Q: A phenylalanine sits on a helix of the target, a DUF1488 domain-containing protein from Paraglaciecola, with a run of glutamates just beyond it. How does the starting minibinder meet this surface?

Target: MNQAIQILDGAVYKEDKQSLEIQALNSGQLIYCYINGADTKTLLSLYANHQFNIEELLETLIENEQMDNEGQIHLHIDQFT

Starting binder: MVERVRRRLIRLVGRILSRLEKEGASPEVIRKIRELLARLERIPAQREPIKAIIRDVIDVIQGAYSSSEYQDALSVLRRLRRELDQ

The two are predicted to dock like this:
């Protein structure tokens, strides 16, 4: 049973990326995940209301190695609304 | 396929349990979810036993809470159940 993927609880808005940042671990390797497409308040509300769905999608993407060239995941708020 | 769904479900139910503990849910609800997680970790990856566990988790959550965050968890549980039928 592979339980190497862990989505860390909590999200932080990063002004320089205009995105909500979520951290994940894949076998101890840190992966940064970003959600954009709205202001800080709206992105944090998304996280509060859709955290389980966000985490399920992130786990799926990491399992399938669907990270970009920098090892990051970038999502848009419209994928959750 | 069934094993992948079981693994995703173990992670999801674990997060549900952690959230219930942080929010101070009733000890009875926490105990029921903890037992269901333990069962899920013990059973073989077979469609019907896993679907029965999903149903039991849904029933506990629906019976105890009706907040938007638990509706979020319910939607993922229902999606995983549907995947077992595919």
């Amino acid at each position: 049973m592979n339980q190497a993927i862990q989505i860390l609880d909590g999200a932080v808005y990063k002004e320089d990326k205009q995105s909500l940042e979520i951290q994940a671990l894949n076998s101890g390797q840190l992966i940064y995940c970003y959600i954009n497409g709205a202001d800080t308040k709206t992105l944090l509300s998304l996280y509060a209301n859709h955290q389980f769905n966000i985490e399920e999608l992130l786990e799926t993407l990491i399992e399938n190695e669907q990270m970009d060239n920098e090892g990051q995941i970038h999502l848009h708020i419209d994928q959750f609304t | 396929m069934v094993e992948r769904v079981r693994r995703r479900l173990i992670r999801l139910v674990g997060r549900i349990l952690s959230r219930l503990e942080k929010e101070g849910a009733s000890p009875e609800v926490i105990r029921k979810i903890r037992e269901l997680l333990a069962r899920l970790e013990r059973i073989p990856a077979q469609r019907e036993p896993i679907k029965a566990i999903i149903r039991d988790v849904i029933d506990v959550i629906q019976g105890a809470y009706s907040s938007s965050e638990y509706q979020d968890a319910l939607s993922v549980l229902r999606r995983l159940r549907r995947e077992l039928d595919q």

A: Its first and fourth helices flank the target's F52. The first presents arginines to the target's E55, E56, E59 and E63, while the fourth hydrogen-bonds around N49 to N53. All structures here are computed, as is every verdict on whether binding rises, falls or holds; nothing is measured.

Q: Each round makes replacements in the best binder so far, the working design. Would V57T with E69W be preferred over the start?

A: Yes, it is predicted to bind better. On the binder's fourth helix, E69 only grazes the target's F52, whereas W69 packs against it, plausibly because a broad aromatic ring suits that nonpolar partner. Position 57, on the third helix, makes no lasting target contact with either side chain. This round cannot divide the credit, and both replacements enter the working design.

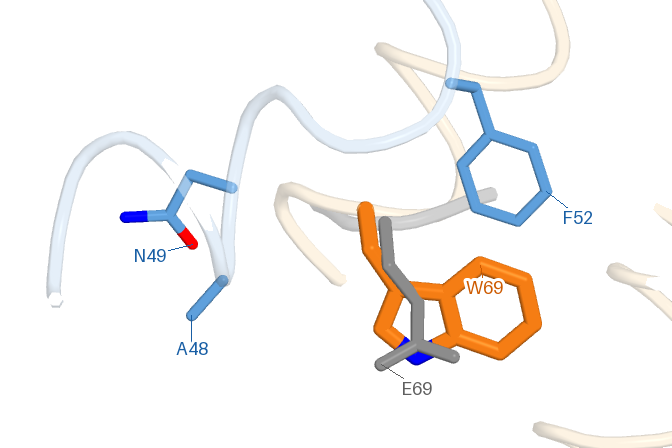
E69W near target A48, N49 and F52, with the old side chain gray, the new one orange and target residues blue. The close-ups each come from a single predicted structure, whose polar contacts are dashed; some don't hold up in repeat predictions, and the text doesn't count them.

Q: Is R8E, on the first helix, predicted to be an improvement?

A: No, a large step backward. The binder's R8 forms salt bridges with the target's E56, E59 and E63 and hydrogen-bonds to T60. E8 keeps no stable contact, and the binder shifts. An acid is presumably repelled by the glutamates that the arginine pairs with.

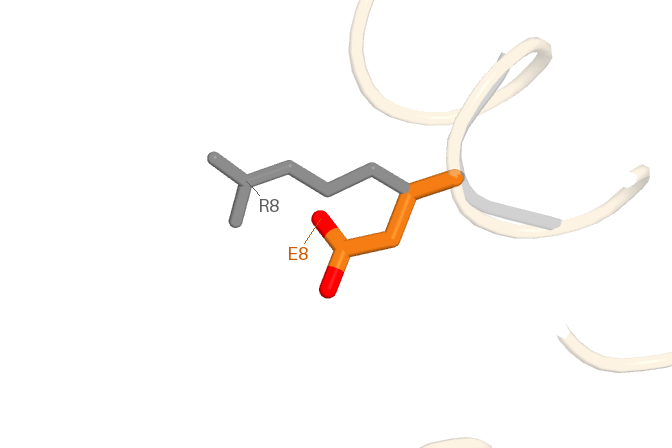
R8E, with the old binder laid onto the new pose and no target residue close enough to draw.

Q: Say whether V76A raises predicted binding.

A: It doesn't; it lowers it sharply. From the fourth helix, V76 packs against the target's F52, N53 and E56, while alanine merely brushes N53. The smaller side chain probably leaves a gap beside the aromatic ring.

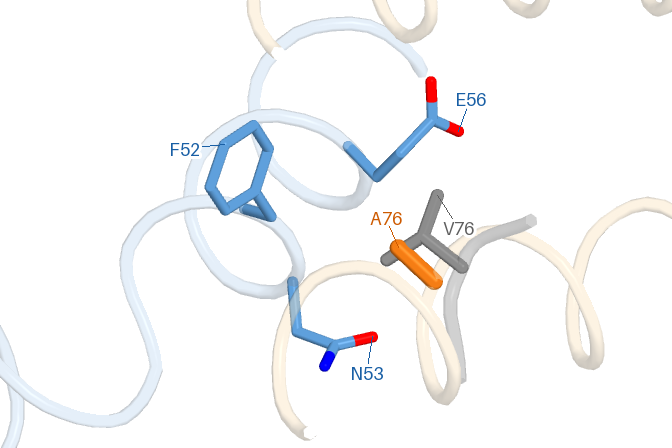
V76A with target F52, N53 and E56.

Q: Would R8L with A73L be a step backward?

A: Yes, predicted binding worsens greatly, and no reliable pose emerges. Leucine cannot make R8's salt bridges. On the fourth helix, the binder's A73 rests against the target's F52, where something larger may not fit. Either replacement could be responsible.

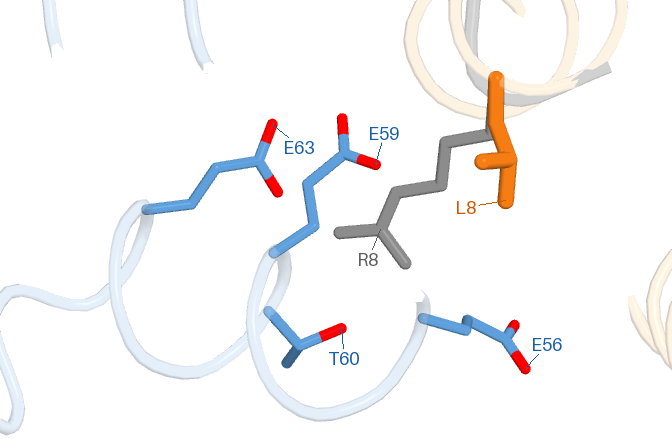
R8L with target E56, E59, T60 and E63.

Q: Would R8W be preferred over the working design?

A: No, the working design is predicted to bind far better, and the variant cannot be placed with confidence. Tryptophan offers plenty of surface but no positive charge, which suggests that bulk cannot stand in for arginine among the target's glutamates.

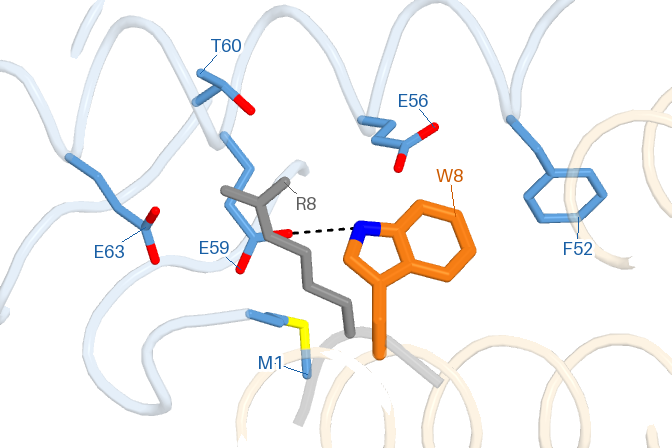
R8W with target residues including E56, E59, T60 and E63.

Q: Is S68Q expected to improve on the working design?

A: No, it is a big predicted setback. The binder's S68, on the fourth helix, touches and hydrogen-bonds to the target's N49. Glutamine hardly reaches that residue, the pose moves, and the binder's R8 stops packing on target E56 and E59. Both side chains are polar, so glutamine may simply be too long for this close contact.

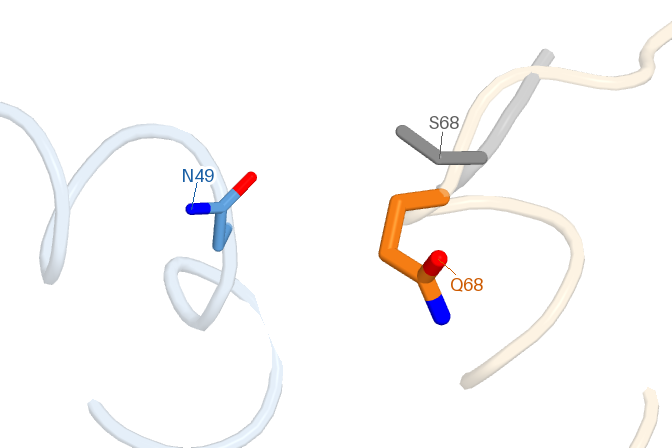
S68Q with target N49, the old binder laid onto the new pose.

Q: Say whether D72S raises binding in the prediction.

A: It doesn't; binding drops steeply, with no dependable pose. On the fourth helix, D72 nestles against the target's N49, H50 and F52 and hydrogen-bonds to the backbone of Q51, F52 and N53, as well as to N53's side chain. Serine's lone hydroxyl probably cannot sustain the network that a carboxylate does.

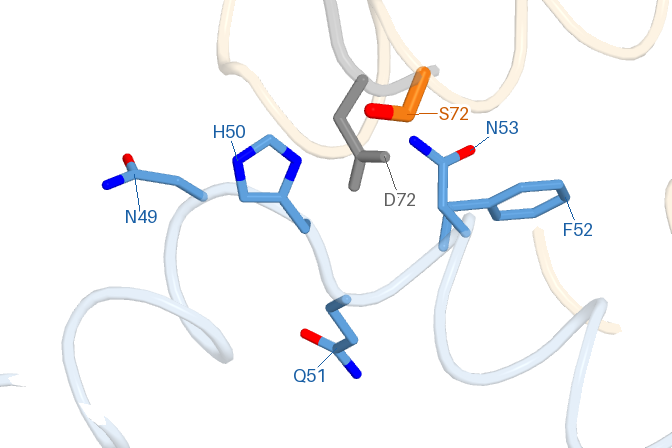
D72S with target N49, H50, Q51, F52 and N53.

Q: Would Q62E set this binder back?

A: No, it is a predicted step forward, and it joins the working design. Position 62 is on the third helix, and neither side chain has a lasting contact with the target. Elsewhere, the binder's R4 gains a salt bridge to target E63, while its K22 loses one to target D9. The contacts do not clearly explain the gain.

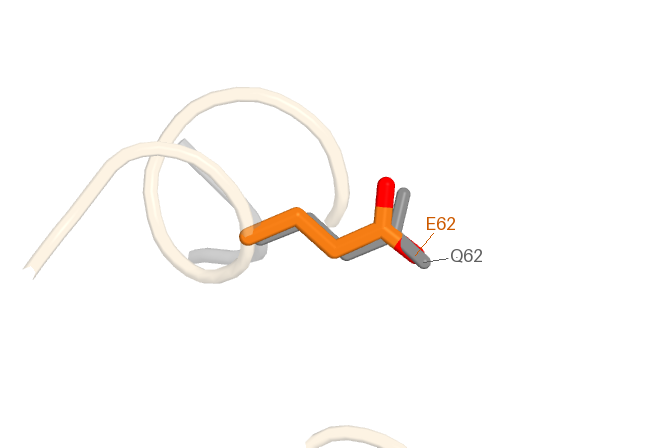
Q62E, with no target residue close enough to draw.

Q: Would D72E be favored over the working design?

A: No, the working design is far ahead in predicted binding. Glutamate keeps the charge and still hydrogen-bonds to the backbone of the target's F52 and N53, even adding a bond to H50. But it gives up the Q51 backbone bond and the packing on N49, and the binder shifts. One extra methylene seems enough to spoil the fit.

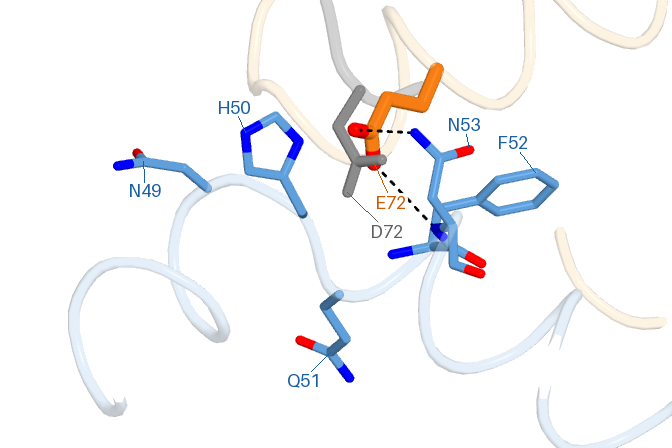
D72E with target N49, H50, Q51, F52 and N53.

Q: Is W69E predicted to be an improvement?

A: No, a major step backward. Restoring the original glutamate reduces the binder's packing on target F52 to a glancing touch. Because T57 stays in place, this round isolates the tryptophan's value and suggests that it contributes to the first round's gain.

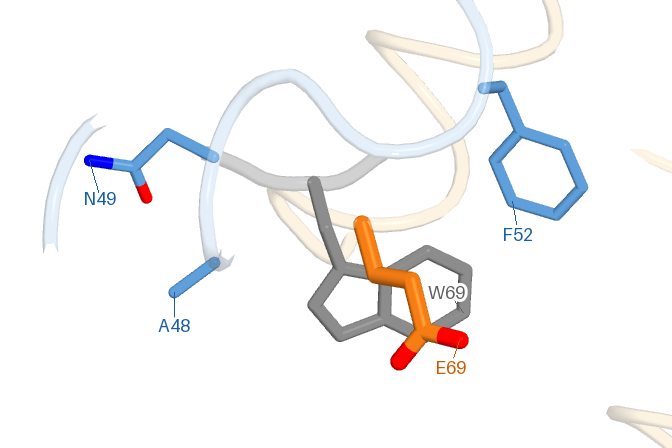
W69E with target A48, N49 and F52.

Q: Say whether R8S with V76I raises modelled binding.

A: It doesn't; it lowers it greatly and leaves no trustworthy pose. Serine lacks the reach and charge that R8 brings to the target's glutamates, and isoleucine adds bulk where V76 already meets target F52, N53 and E56. Given the other results at position 8, losing arginine could be enough, so isoleucine's own effect remains unknown.

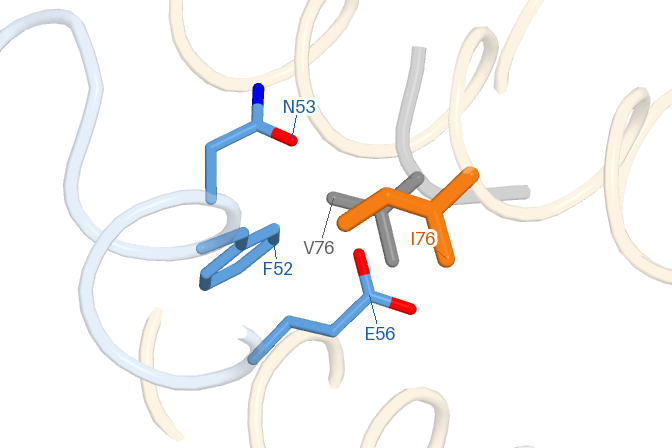
V76I with target F52, N53 and E56.

Q: Would R11N, on the first helix, be a step backward?

A: No, it is predicted to be a step forward and is carried into the working design. R11 packs on the target's I7 and forms salt bridges with E55, E56 and E59. Asparagine trades these for hydrogen bonds to E59 and to the backbone of I5, on a target strand. The binder's R7 also gains a backbone hydrogen bond to target Q3. A short amide may let the helix sit more snugly against that strand, outweighing the lost charge.

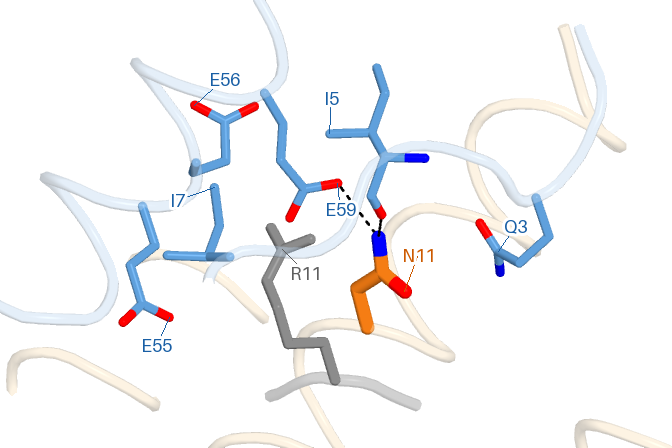
R11N with target Q3, I5, I7, E55, E56 and E59.

Q: Would R19Q be preferred for engaging the target?

A: No, the working design is expected to bind much better. Farther along the first helix, R19 lies against the target's F52 and hydrogen-bonds to Q51 and the backbone of A48. Glutamine maintains none of this, probably for lack of reach, and the binder's N11 also loses its hydrogen bonds to the target.

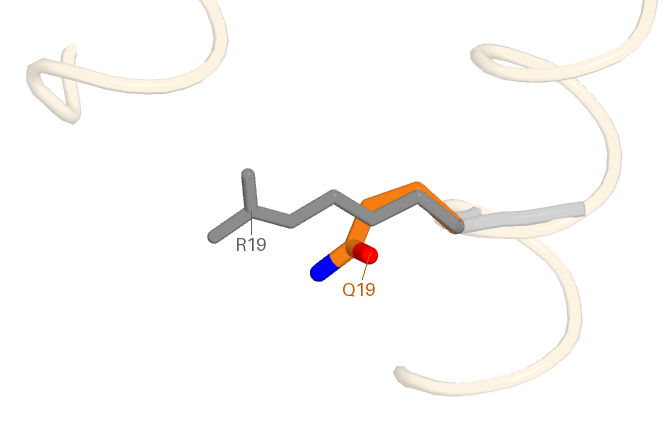
R19Q, with the old binder laid onto the new pose and no target residue close enough to draw.

Q: Is R19M an improvement, according to the prediction?

A: No, it falls far behind. Methionine still packs on the target's F52 but makes no hydrogen bonds to A48 or Q51. Taken with glutamine, this suggests that the position needs both arginine's long stem and its hydrogen-donating tip.

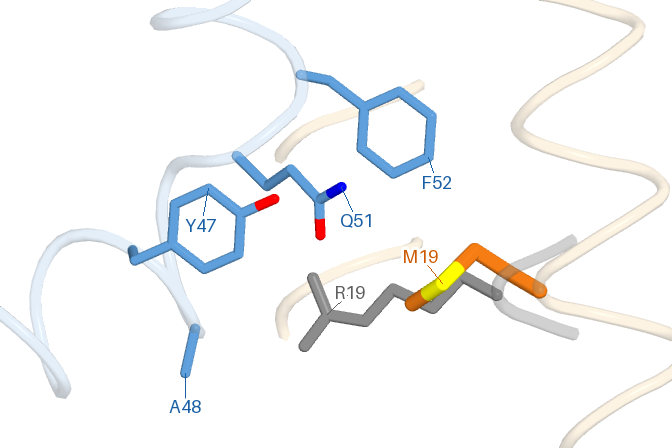
R19M with target Y47, A48, Q51 and F52.

Q: Say whether A73E raises computed binding.

A: It doesn't; it lowers it heavily, and no convincing pose is found. The binder's A73 sets its methyl group against the target's F52. Glutamate would likely crowd that spot and bury a charge beside a nonpolar ring.

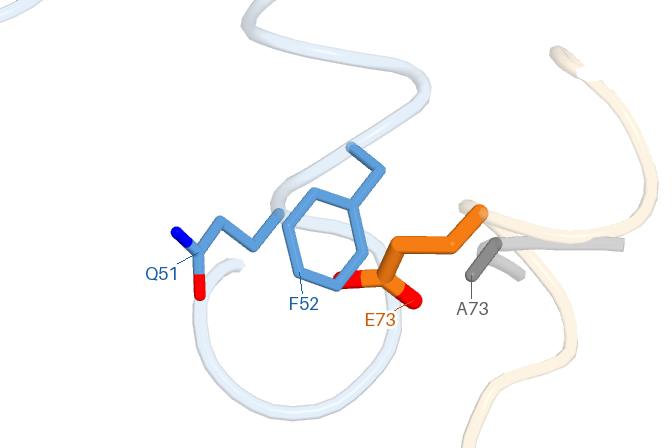
A73E with target Q51 and F52, the variant laid onto the earlier design's pose.

Q: Would D72N be a step backward?

A: Yes, predicted binding is far worse, and the pose is uncertain. Asparagine matches aspartate's size but is neutral and swaps an accepting oxygen for a donating NH2, probably a poor partner for the target's backbone amides at Q51 to N53. With serine and glutamate also faring badly, both length and carboxylate chemistry appear to matter.

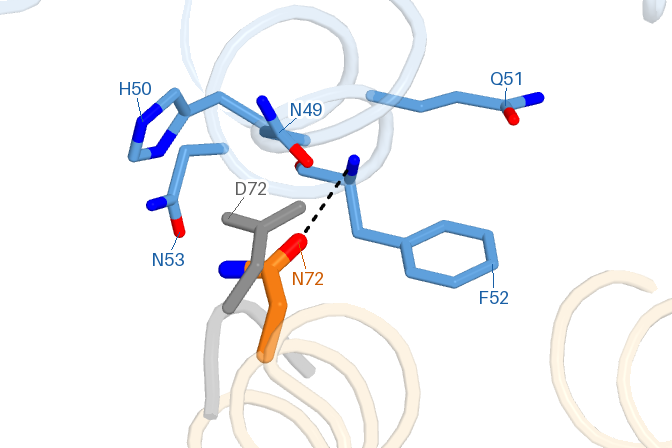
D72N with target N49, H50, Q51, F52 and N53.

Q: Which design comes out best overall?

A: The one carrying R11N, V57T, Q62E and E69W, which has a confidently modelled interface and is predicted to bind far better than the start.

Final binder: MVERVRRRLINLVGRILSRLEKEGASPEVIRKIRELLARLERIPAQREPIKAIIRDTIDVIEGAYSSSWYQDALSVLRRLRRELDQ

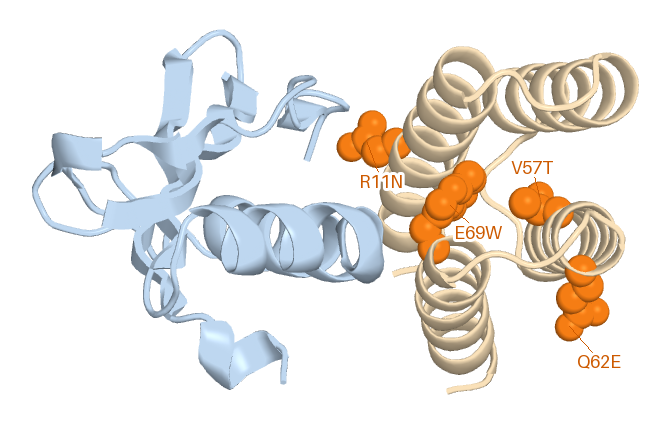
The final complex, with the target pale blue, the binder pale orange and the side chains that differ from the start as orange spheres.

Q: What does this target want from a binder?

A: The predictions favor a close-fitting cover for the target's F52: a large aromatic at binder position 69, a small alanine at 73 and valine at 76. The binder's L12 and I16 also pack there, though neither is varied.

Around that ring, they favor precise polar contacts: aspartate at binder position 72 for the target backbone from Q51 to N53, serine at 68 for target N49, and arginine at 19 for target A48 and Q51. The target's E56, E59 and E63 call for arginine at binder position 8, yet neutral asparagine does better at 11, where it links target E59 and the I5 backbone. Binder T57 and E62 are retained without a clear role at the interface.

The predictions argue against removing the charge at binder positions 8, 19 or 72, lengthening the side chain at 68 or 72, shrinking the one at 76, or placing an acid against the target's F52 at 69 or 73.